Engineer: The target is a Nif11 domain-containing protein from Bacillota.

Target sequence: MDIKKSIEELVDKIKNDKELRDNFTKDPVATVEKLLGVDLPEEQINQIVDAIKAKISLDKISSFFQK

Starting nanobody, numbered sequentially: QVQLVESGGGLVQAGGSLRLSCAASGRDASSYNMGWFRQAPGKEREIVGAIRSSDGLTYYADSVRGRVTISRDYAQNTVYLQMNSLKPEDTAVYYCAAFRYRRDPSTGRLVTDLYWGQGTQVTVSS

Predicted starting complex, target first:
């Protein structure tokens, strides 16, 4: 599994699906585990969650920088 | 391929000031937007602010607006975070980030290339 490519796919899905956004906000670990469909150590899941949150935050800044 | 080294963290009294530095090196390091995130124990890593590479436009999170300033020395590829009126809730590990946006030619998706530093601890005592 290519973790970097998976993170980009998850970010895209979460940004474009209200139900996934709501679920990620309420329980990011459970949402990522469900979307990945694989059993990863908790440490790796938390790292993926952190990366997704950071990229979502930076996408908000992208809108500000493009104005 | 961008390397980031933060420095300037430490222990400071509430109401005090501190300046953090982040030296960037590597291929095309000057073309990246630079930003600061922070993470307090048991909390999520959150954006503090960012500076756009092309013209120096700055962004600040509401929680720090008016108390921080981001500046950049293009000759040294170094970004600074000046923090004033520090509060105990500003206690965190502060991370420098380098990021730029590109369109992935194979998928057509907008992606963010993102690099992190190792972090520098800031502790604000009451």
């Amino acid at each position: 599994m290519d973790i970097k490519k998976s993170i980009e796919e998850l970010v895209d899905k979460i940004k474009n699906d209200k139900e996934l956004r709501d679920n990620f906000t309420k329980d990011p670990v459970a949402t990522v585990e469900k979307l990945l469909g694989v059993d990863l150590p908790e440490e790796q899941i938390n790292q993926i969650v952190d990366a997704i949150k950071a990229k979502i935050s930076l996408d908000k800044i992208s809108s500000f920088f493009q104005k | 391929q961008v390397q980031l080294v933060e420095s300037g963290g430490g222990l400071v009294q509430a109401g005090g000031s501190l300046r953090l530095s982040c030296a960037a090196s590597g291929r095309d390091a000057s073309s990246y937007n630079m930003g600061w995130f922070r993470q307090a124990p048991g909390k999520e890593r959150e954006i503090v602010g960012a500076i756009r590479s092309s013209d120096g436009l700055t962004y600040y999170a509401d929680s720090v607006r008016g108390r921080v300033t981001i500046s950049r020395d293009y000759a040294q590829n170094t970004v600074y975070l000046q923090m004033n009126s520090l509060k105990p809730e500003d206690t965190a590990v502060y991370y420098c980030a380098a990021f730029r946006y590109r369109r992935d030619p194979s998928t057509g998706r907008l992606v963010t290339d993102l690099y992190w530093g190792q972090g520098t601890q800031v502790t604000v005592s009451s």

Analyst: Every structure and outcome here is a computational prediction, not an assay result.

Engineer: The starting nanobody is our template. Its Phe99, in CDR3, rests against the target's Leu58 and Phe65. What does F99W do?

Analyst: Predicted affinity is about the same, so the template stays. Trp99 keeps target Leu58 but trades Phe65 for a hydrogen bond to Ser62. Nearby hydrogen bonds rearrange, and binder Phe37 leaves target Ala54. The gains and losses may cancel.

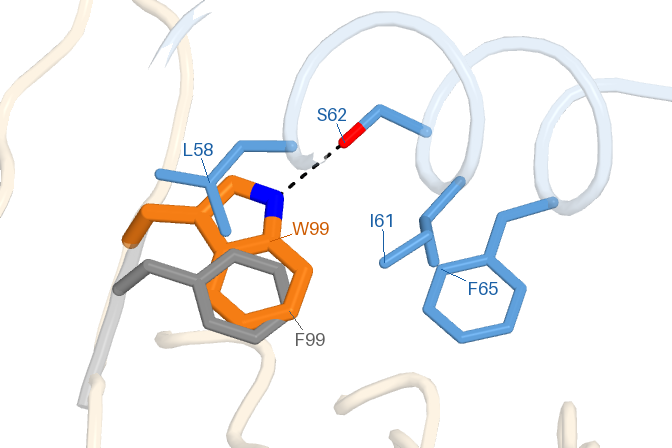
F99W, with the old side chain gray, the new one orange, and target Leu58, Ile61, Ser62 and Phe65 blue. Each close-up shows one of several predicted models, with close polar atoms joined by dashes; the text counts only contacts that most of the models share.

Engineer: Binder Ser31, in CDR1, has no lasting contact with the target. What about S31K?

Analyst: The candidate is expected to bind about as well, and is not adopted. Lys31 finds no partner either, probably because it sits too far from the target.

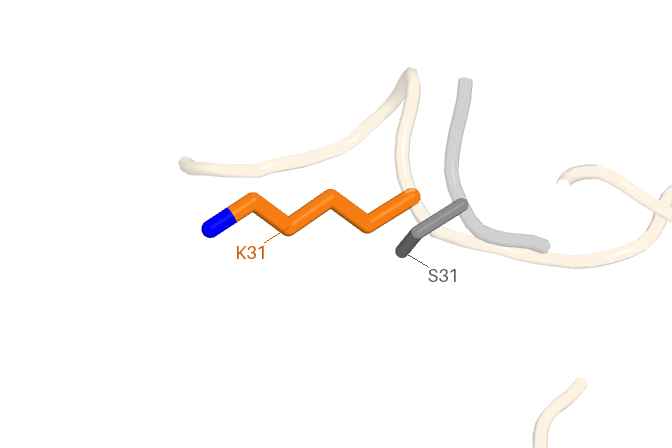
S31K, with no target residue near enough to draw.

Engineer: And R100Q? The binder's Arg100 is in CDR3, but also lacks a consistent contact.

Analyst: Predicted binding is essentially unchanged, and Arg100 stays. Gln100 doesn't engage the target, which suggests that charge here matters little even though both neighbours are at the interface.

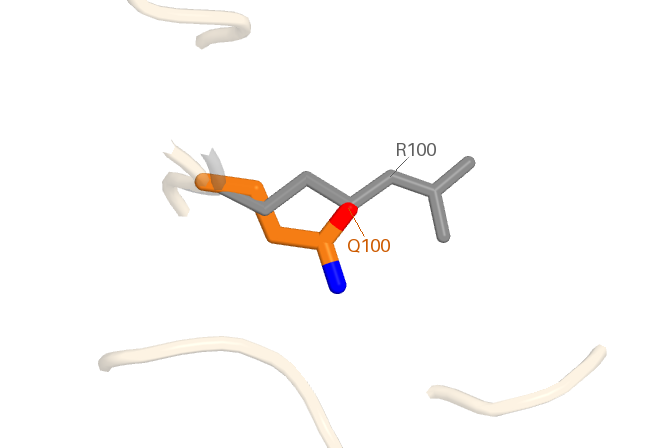
R100Q, with no target residue within drawing range.

Engineer: Take R52Q, L57A, Y101N and L114H together. In CDR2, Arg52 lies against target Phe65 and hydrogen-bonds to its backbone, while Leu57 touches target Phe64. In CDR3, Tyr101 meets target Leu58 and Ser62 through packing and bonds to their backbone, and Leu114 touches that same leucine.

Analyst: This candidate is predicted to bind more weakly and is dropped. It has no reliable placement on the target, so its contacts are unknown. Smaller or more polar side chains may cover the hydrophobic surface poorly, but no single edit can be blamed.

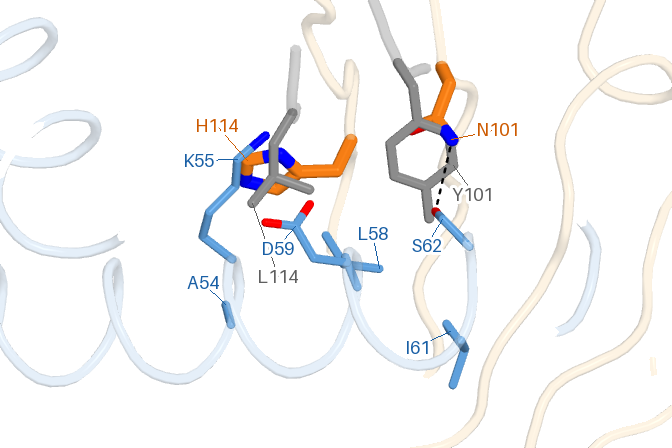
Y101N and L114H beside target Ala54, Lys55, Leu58 and Ser62.

Engineer: In CDR3, Thr112 touches target Leu58, hydrogen-bonds to Asp59, and uses its backbone to bond to Lys55. How does T112A fare?

Analyst: It roughly ties with the template in silico and isn't kept. Ala112 retains only the backbone bond to target Lys55, while binder Tyr101 picks up target Gln66. The threonine side chain apparently adds little here.

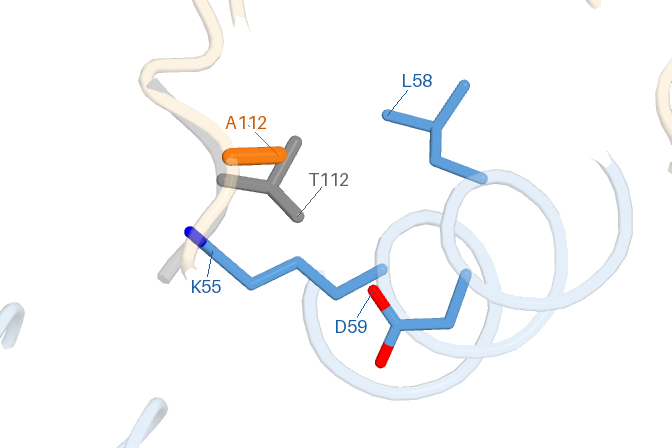
T112A with target Lys55, Leu58 and Asp59.

Engineer: What about R52Y alone? It replaces the CDR2 arginine that lies on target Phe65 and bonds to its backbone.

Analyst: Predicted affinity is lower, so Arg52 stays. The candidate's position on the target is too uncertain to assign contacts. A rigid ring probably can't reproduce arginine's flexible reach, which lets it both pack and donate a hydrogen bond.

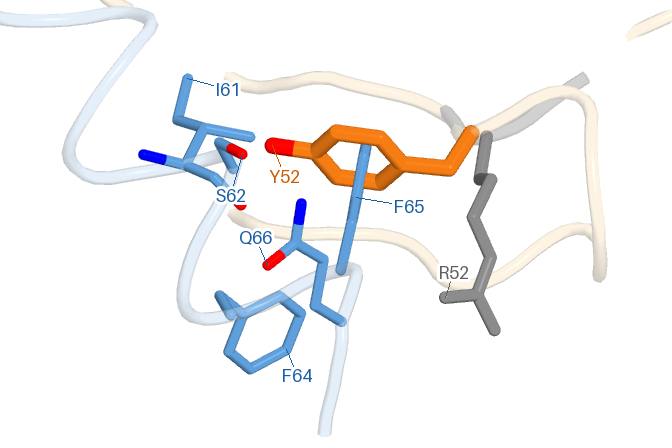
R52Y laid onto the template's pose, near target Ile61, Phe64 and Phe65.

Engineer: Arg109, in CDR3, forms a salt bridge with target Asp12. What happens with R109G?

Analyst: Computed affinity hardly moves, so the template stands. Gly109 has no stable contact. The bridge may be worth little, as is common when water competes for both charges.

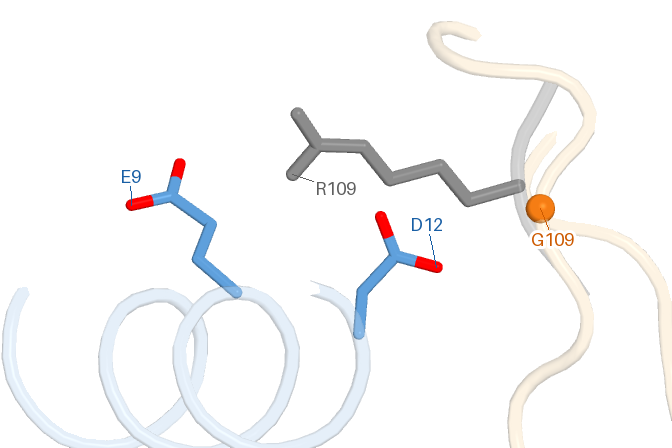
R109G near target Glu9 and Asp12.

Engineer: Now I51W, L57W, F99W and Y101V. In CDR2, Ile51 grazes target Phe65 and Leu57 meets target Phe64. Binder Phe99 and Tyr101 between them cover target Leu58, Ser62 and Phe65.

Analyst: This is expected to be a weaker binder, and it is set aside. No dependable bound arrangement emerges. F99W alone is neutral, so the cause may be crowding in CDR2, the loss of the ring at binder position 101, or the combination.

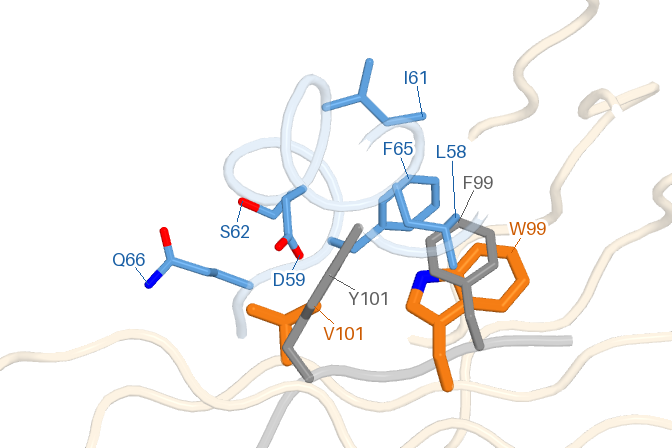
Y101V and F99W with target Leu58, Asp59, Ser62 and Phe65.

Engineer: What about Y101F with L114I? Binder Tyr101 packs against target Leu58 and Ser62 and bonds to their backbone, and binder Leu114 touches only that leucine.

Analyst: Predicted affinity stays level, and the template is unchanged. Phe101 keeps the packing without the hydrogen bonds, while Ile114 spreads across target Ala54, Lys55 and Leu58. The ring may matter more than the hydroxyl, though the edits could offset each other.

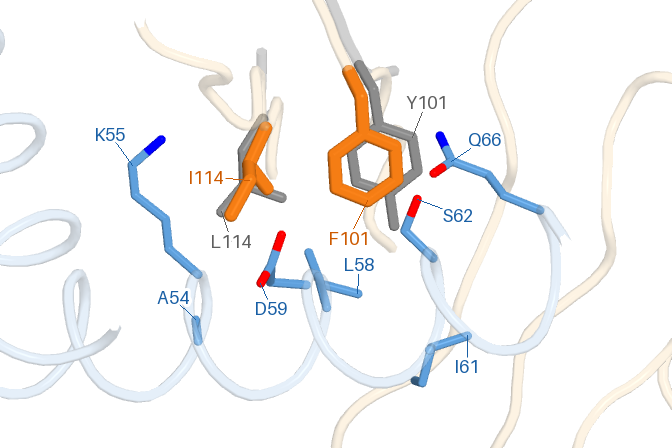
Y101F and L114I with target Ala54, Lys55, Leu58 and Ser62.

Engineer: Consider Y59W, R109N, T112V and L114I. In CDR2, Tyr59 touches target Ile61. In CDR3, Arg109 pairs with target Asp12, Thr112 meets target Lys55, Leu58 and Asp59, and Leu114 sits on target Leu58.

Analyst: The candidate is predicted to bind more tightly, and all four edits enter the template. Trp59 spans target Ile61, Phe64 and Phe65, and Asn109 hydrogen-bonds to target Asp12. Val112 keeps the backbone bond and presses against target Lys55 and Leu58, while Ile114 again covers both of those and Ala54. Binder Arg52 shifts its hydrogen bond to the backbone of target Phe64. Broader nonpolar coverage of the helix is a plausible reason, but no one edit can take the credit.

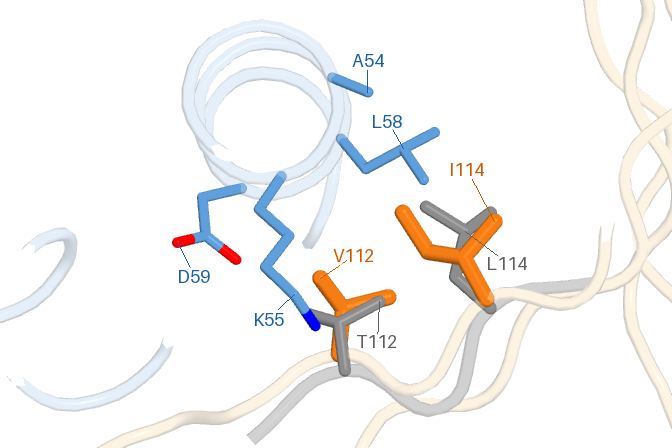
T112V and L114I beside target Ala54, Lys55, Leu58 and Asp59.

Engineer: In this template, Leu57 of CDR2 only brushes target Phe64 and Phe65. What does L57S do?

Analyst: It outperforms the template in silico and is carried forward. Ser57 settles against target Phe64, while binder Trp59 loses target Phe65. A small polar residue may suit this edge better than a poorly buried leucine, though the contacts offer little explanation.

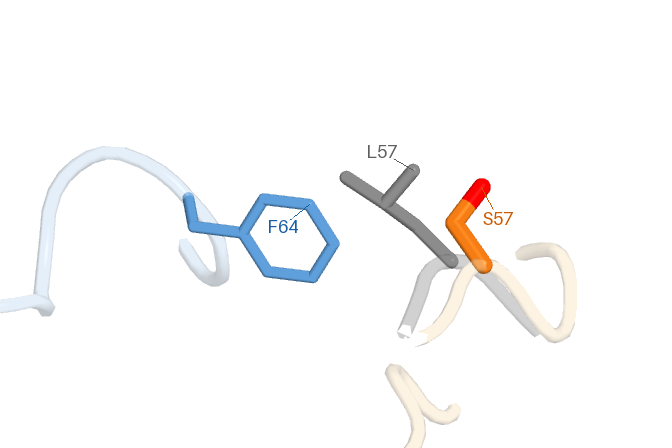
L57S next to target Phe64.

Engineer: Binder Tyr101 now lies across target Leu58, Ser62 and Phe65, bonding to the leucine's backbone. How about Y101W?

Analyst: Predicted affinity is higher, so Trp101 joins the template. It covers the same three residues and hydrogen-bonds to target Asp59. Elsewhere, binder Ser106 bonds to target Lys5, and binder Arg102 approaches the like charge of target Lys4. Binder Leu110 and Val112 lose their packing with target Gln66 and Leu58, respectively. The indole probably suits this spot because it offers a broad face to the helix and an NH to the aspartate.

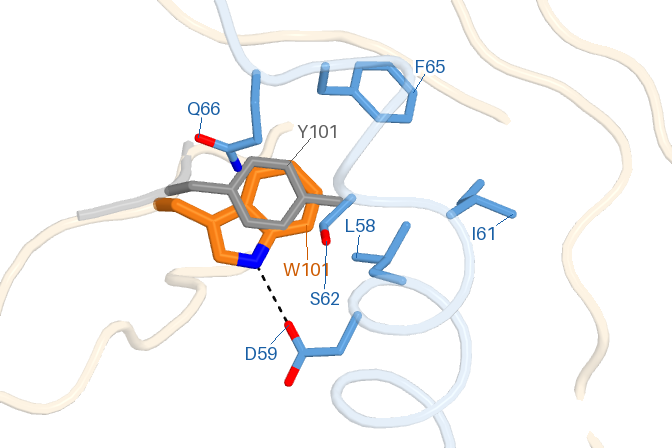
Y101W with target Leu58, Asp59, Ser62 and Phe65.

Engineer: Next come R52F, D104T, N109I and V112P. Binder Arg52 rests on target Phe64 and Phe65 and bonds to the former's backbone. In CDR3, Asp104 forms a salt bridge with target Lys5 but lies near target Glu8, Asn109 skims target Asp12, and Val112 holds target Lys55 by packing and a backbone bond.

Analyst: This is expected to be a much weaker binder and is discarded. Its placement is too doubtful to read contacts from. Phenylalanine can't donate the arginine's hydrogen bond, and proline has no backbone NH and restricts the loop. Either could contribute, as could the other two edits.

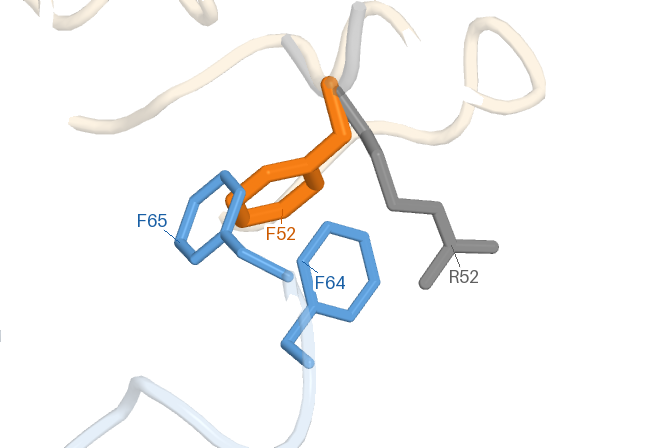
R52F laid onto the template's pose, with target Phe64 and Phe65.

Engineer: And R52E, S57G, W101H and L110M? Binder Arg52 and Ser57 both meet target Phe64, and the arginine also meets Phe65. Binder Trp101 engages target Leu58, Asp59, Ser62 and Phe65, while Leu110, in CDR3, just reaches target Gln66.

Analyst: Predicted affinity is far lower, and the template stands. There is no trustworthy model of this complex. Glutamate can't donate a hydrogen bond to a backbone carbonyl, and histidine covers less surface than tryptophan. Those are possible causes, but the four edits can't be separated.

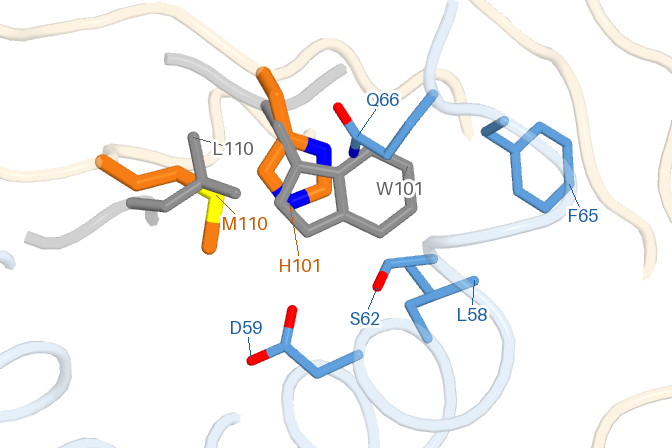
W101H and L110M laid onto the template's pose, near target Leu58, Asp59, Ser62, Phe65 and Gln66.

Engineer: What do I51N and V111H do together? Ile51, in CDR2, has only a glancing contact with target Phe65, and Val111, in CDR3, leans on target Glu8.

Analyst: The pair is predicted to stabilize the complex, and both edits are kept. Asn51 remains marginal, while His111 stays on target Glu8 and adds a hydrogen bond to Asp12. Binder Asn109 also closes in on that aspartate, although binder Ser57 loses target Phe64 and binder Ser106 loses target Lys5. A hydrogen-bond donor plausibly suits this acidic patch better than valine, but an effect of I51N on loop shape can't be excluded.

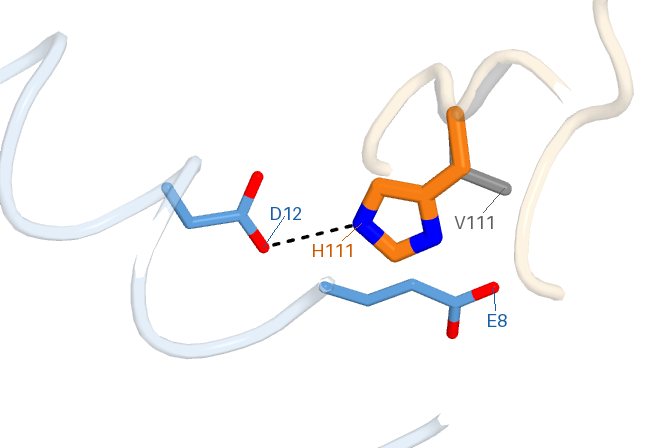
V111H with target Glu8 and Asp12.

Engineer: Binder Val112 sits against target Lys55 and bonds to it through the backbone. What happens with V112T, which restores the starting residue?

Analyst: The candidate is predicted to bind far more weakly, so valine stays. Thr112 keeps both contacts and adds target Leu58 and a hydrogen bond to Asp59. Binder Trp101 gains target Gln66, and the backbone of binder Leu110 bonds to target Lys15. Meanwhile, target Lys4 loses its salt bridge with binder Asp113, along with its closeness to binder Arg102. The contacts don't explain so large a drop. Burying a hydroxyl may cost more than its bond repays, or the loop may shift unfavorably.

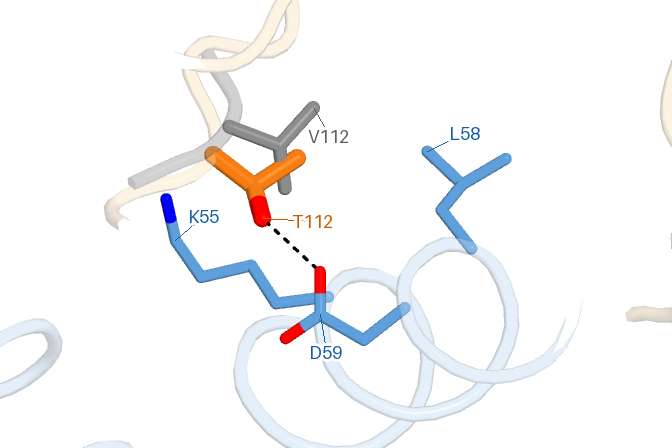
V112T beside target Lys55, Leu58 and Asp59.

Engineer: Asp104, in CDR3, lies near the like charge of target Glu8. How does D104S fare?

Analyst: Predicted affinity is much the same, and Asp104 remains. Ser104 makes no persistent contact, while binder His111 gains packing against target Asp12. The repulsion is probably mild to begin with.

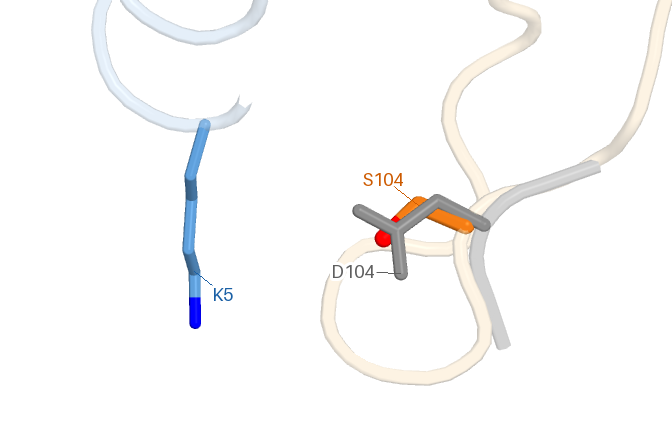
D104S near target Lys5.

Engineer: Which design is best overall?

Analyst: The template carrying I51N, L57S, Y59W, Y101W, R109N, V111H, T112V and L114I. It is predicted to bind far more tightly than the start, and its interface is modelled with confidence.

Final sequence: QVQLVESGGGLVQAGGSLRLSCAASGRDASSYNMGWFRQAPGKEREIVGANRSSDGSTWYADSVRGRVTISRDYAQNTVYLQMNSLKPEDTAVYYCAAFRWRRDPSTGNLHVDIYWGQGTQVTVSS

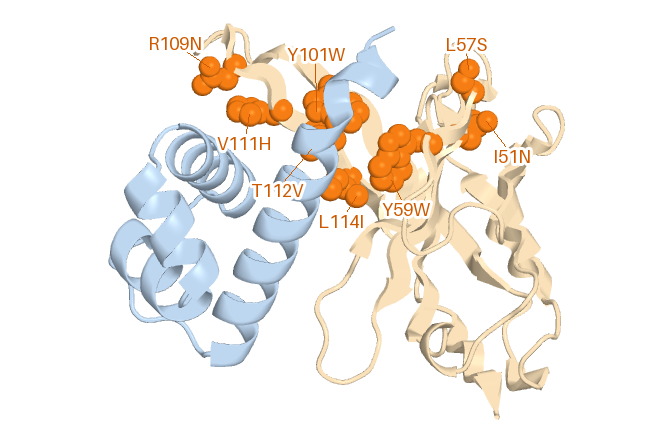
The whole final complex, with the target pale blue, the binder pale orange, and side chains that differ from the start as orange spheres.

Engineer: So what does this target want from a binder?

Analyst: The predictions favor nonpolar coverage of the target's helical face, running from Ala54 and Leu58 to Ile61, Phe64 and Phe65. Binder Phe37, Ile114 and Trp116 cover one end, with Trp59, Phe99 and Trp101 extending toward the other. Single edits support tryptophan at binder position 101, where it also bonds to target Asp59, valine over threonine at 112, and serine over leucine at 57. They also support keeping binder Arg52, which lies on both target phenylalanines and bonds to the backbone.

Around that core, the favored design sets polar Asn109 and His111 against the target's acidic patch at Glu8 and Asp12, though both arrive with other edits. Binder Glu44, Arg102 and Asp113 form salt bridges with target Lys53, Glu8 and Lys4, respectively, but their worth is untested. Single edits to charge at binder positions 31, 100, 104 and 109 make little predicted difference.

The predictions argue against replacing binder Arg52 or Val112. Small or polar residues at binder position 101 also look risky, although they appear only in combinations. Extra contacts alone are a poor guide, since a candidate can gain hydrogen bonds and still be predicted to bind far more weakly.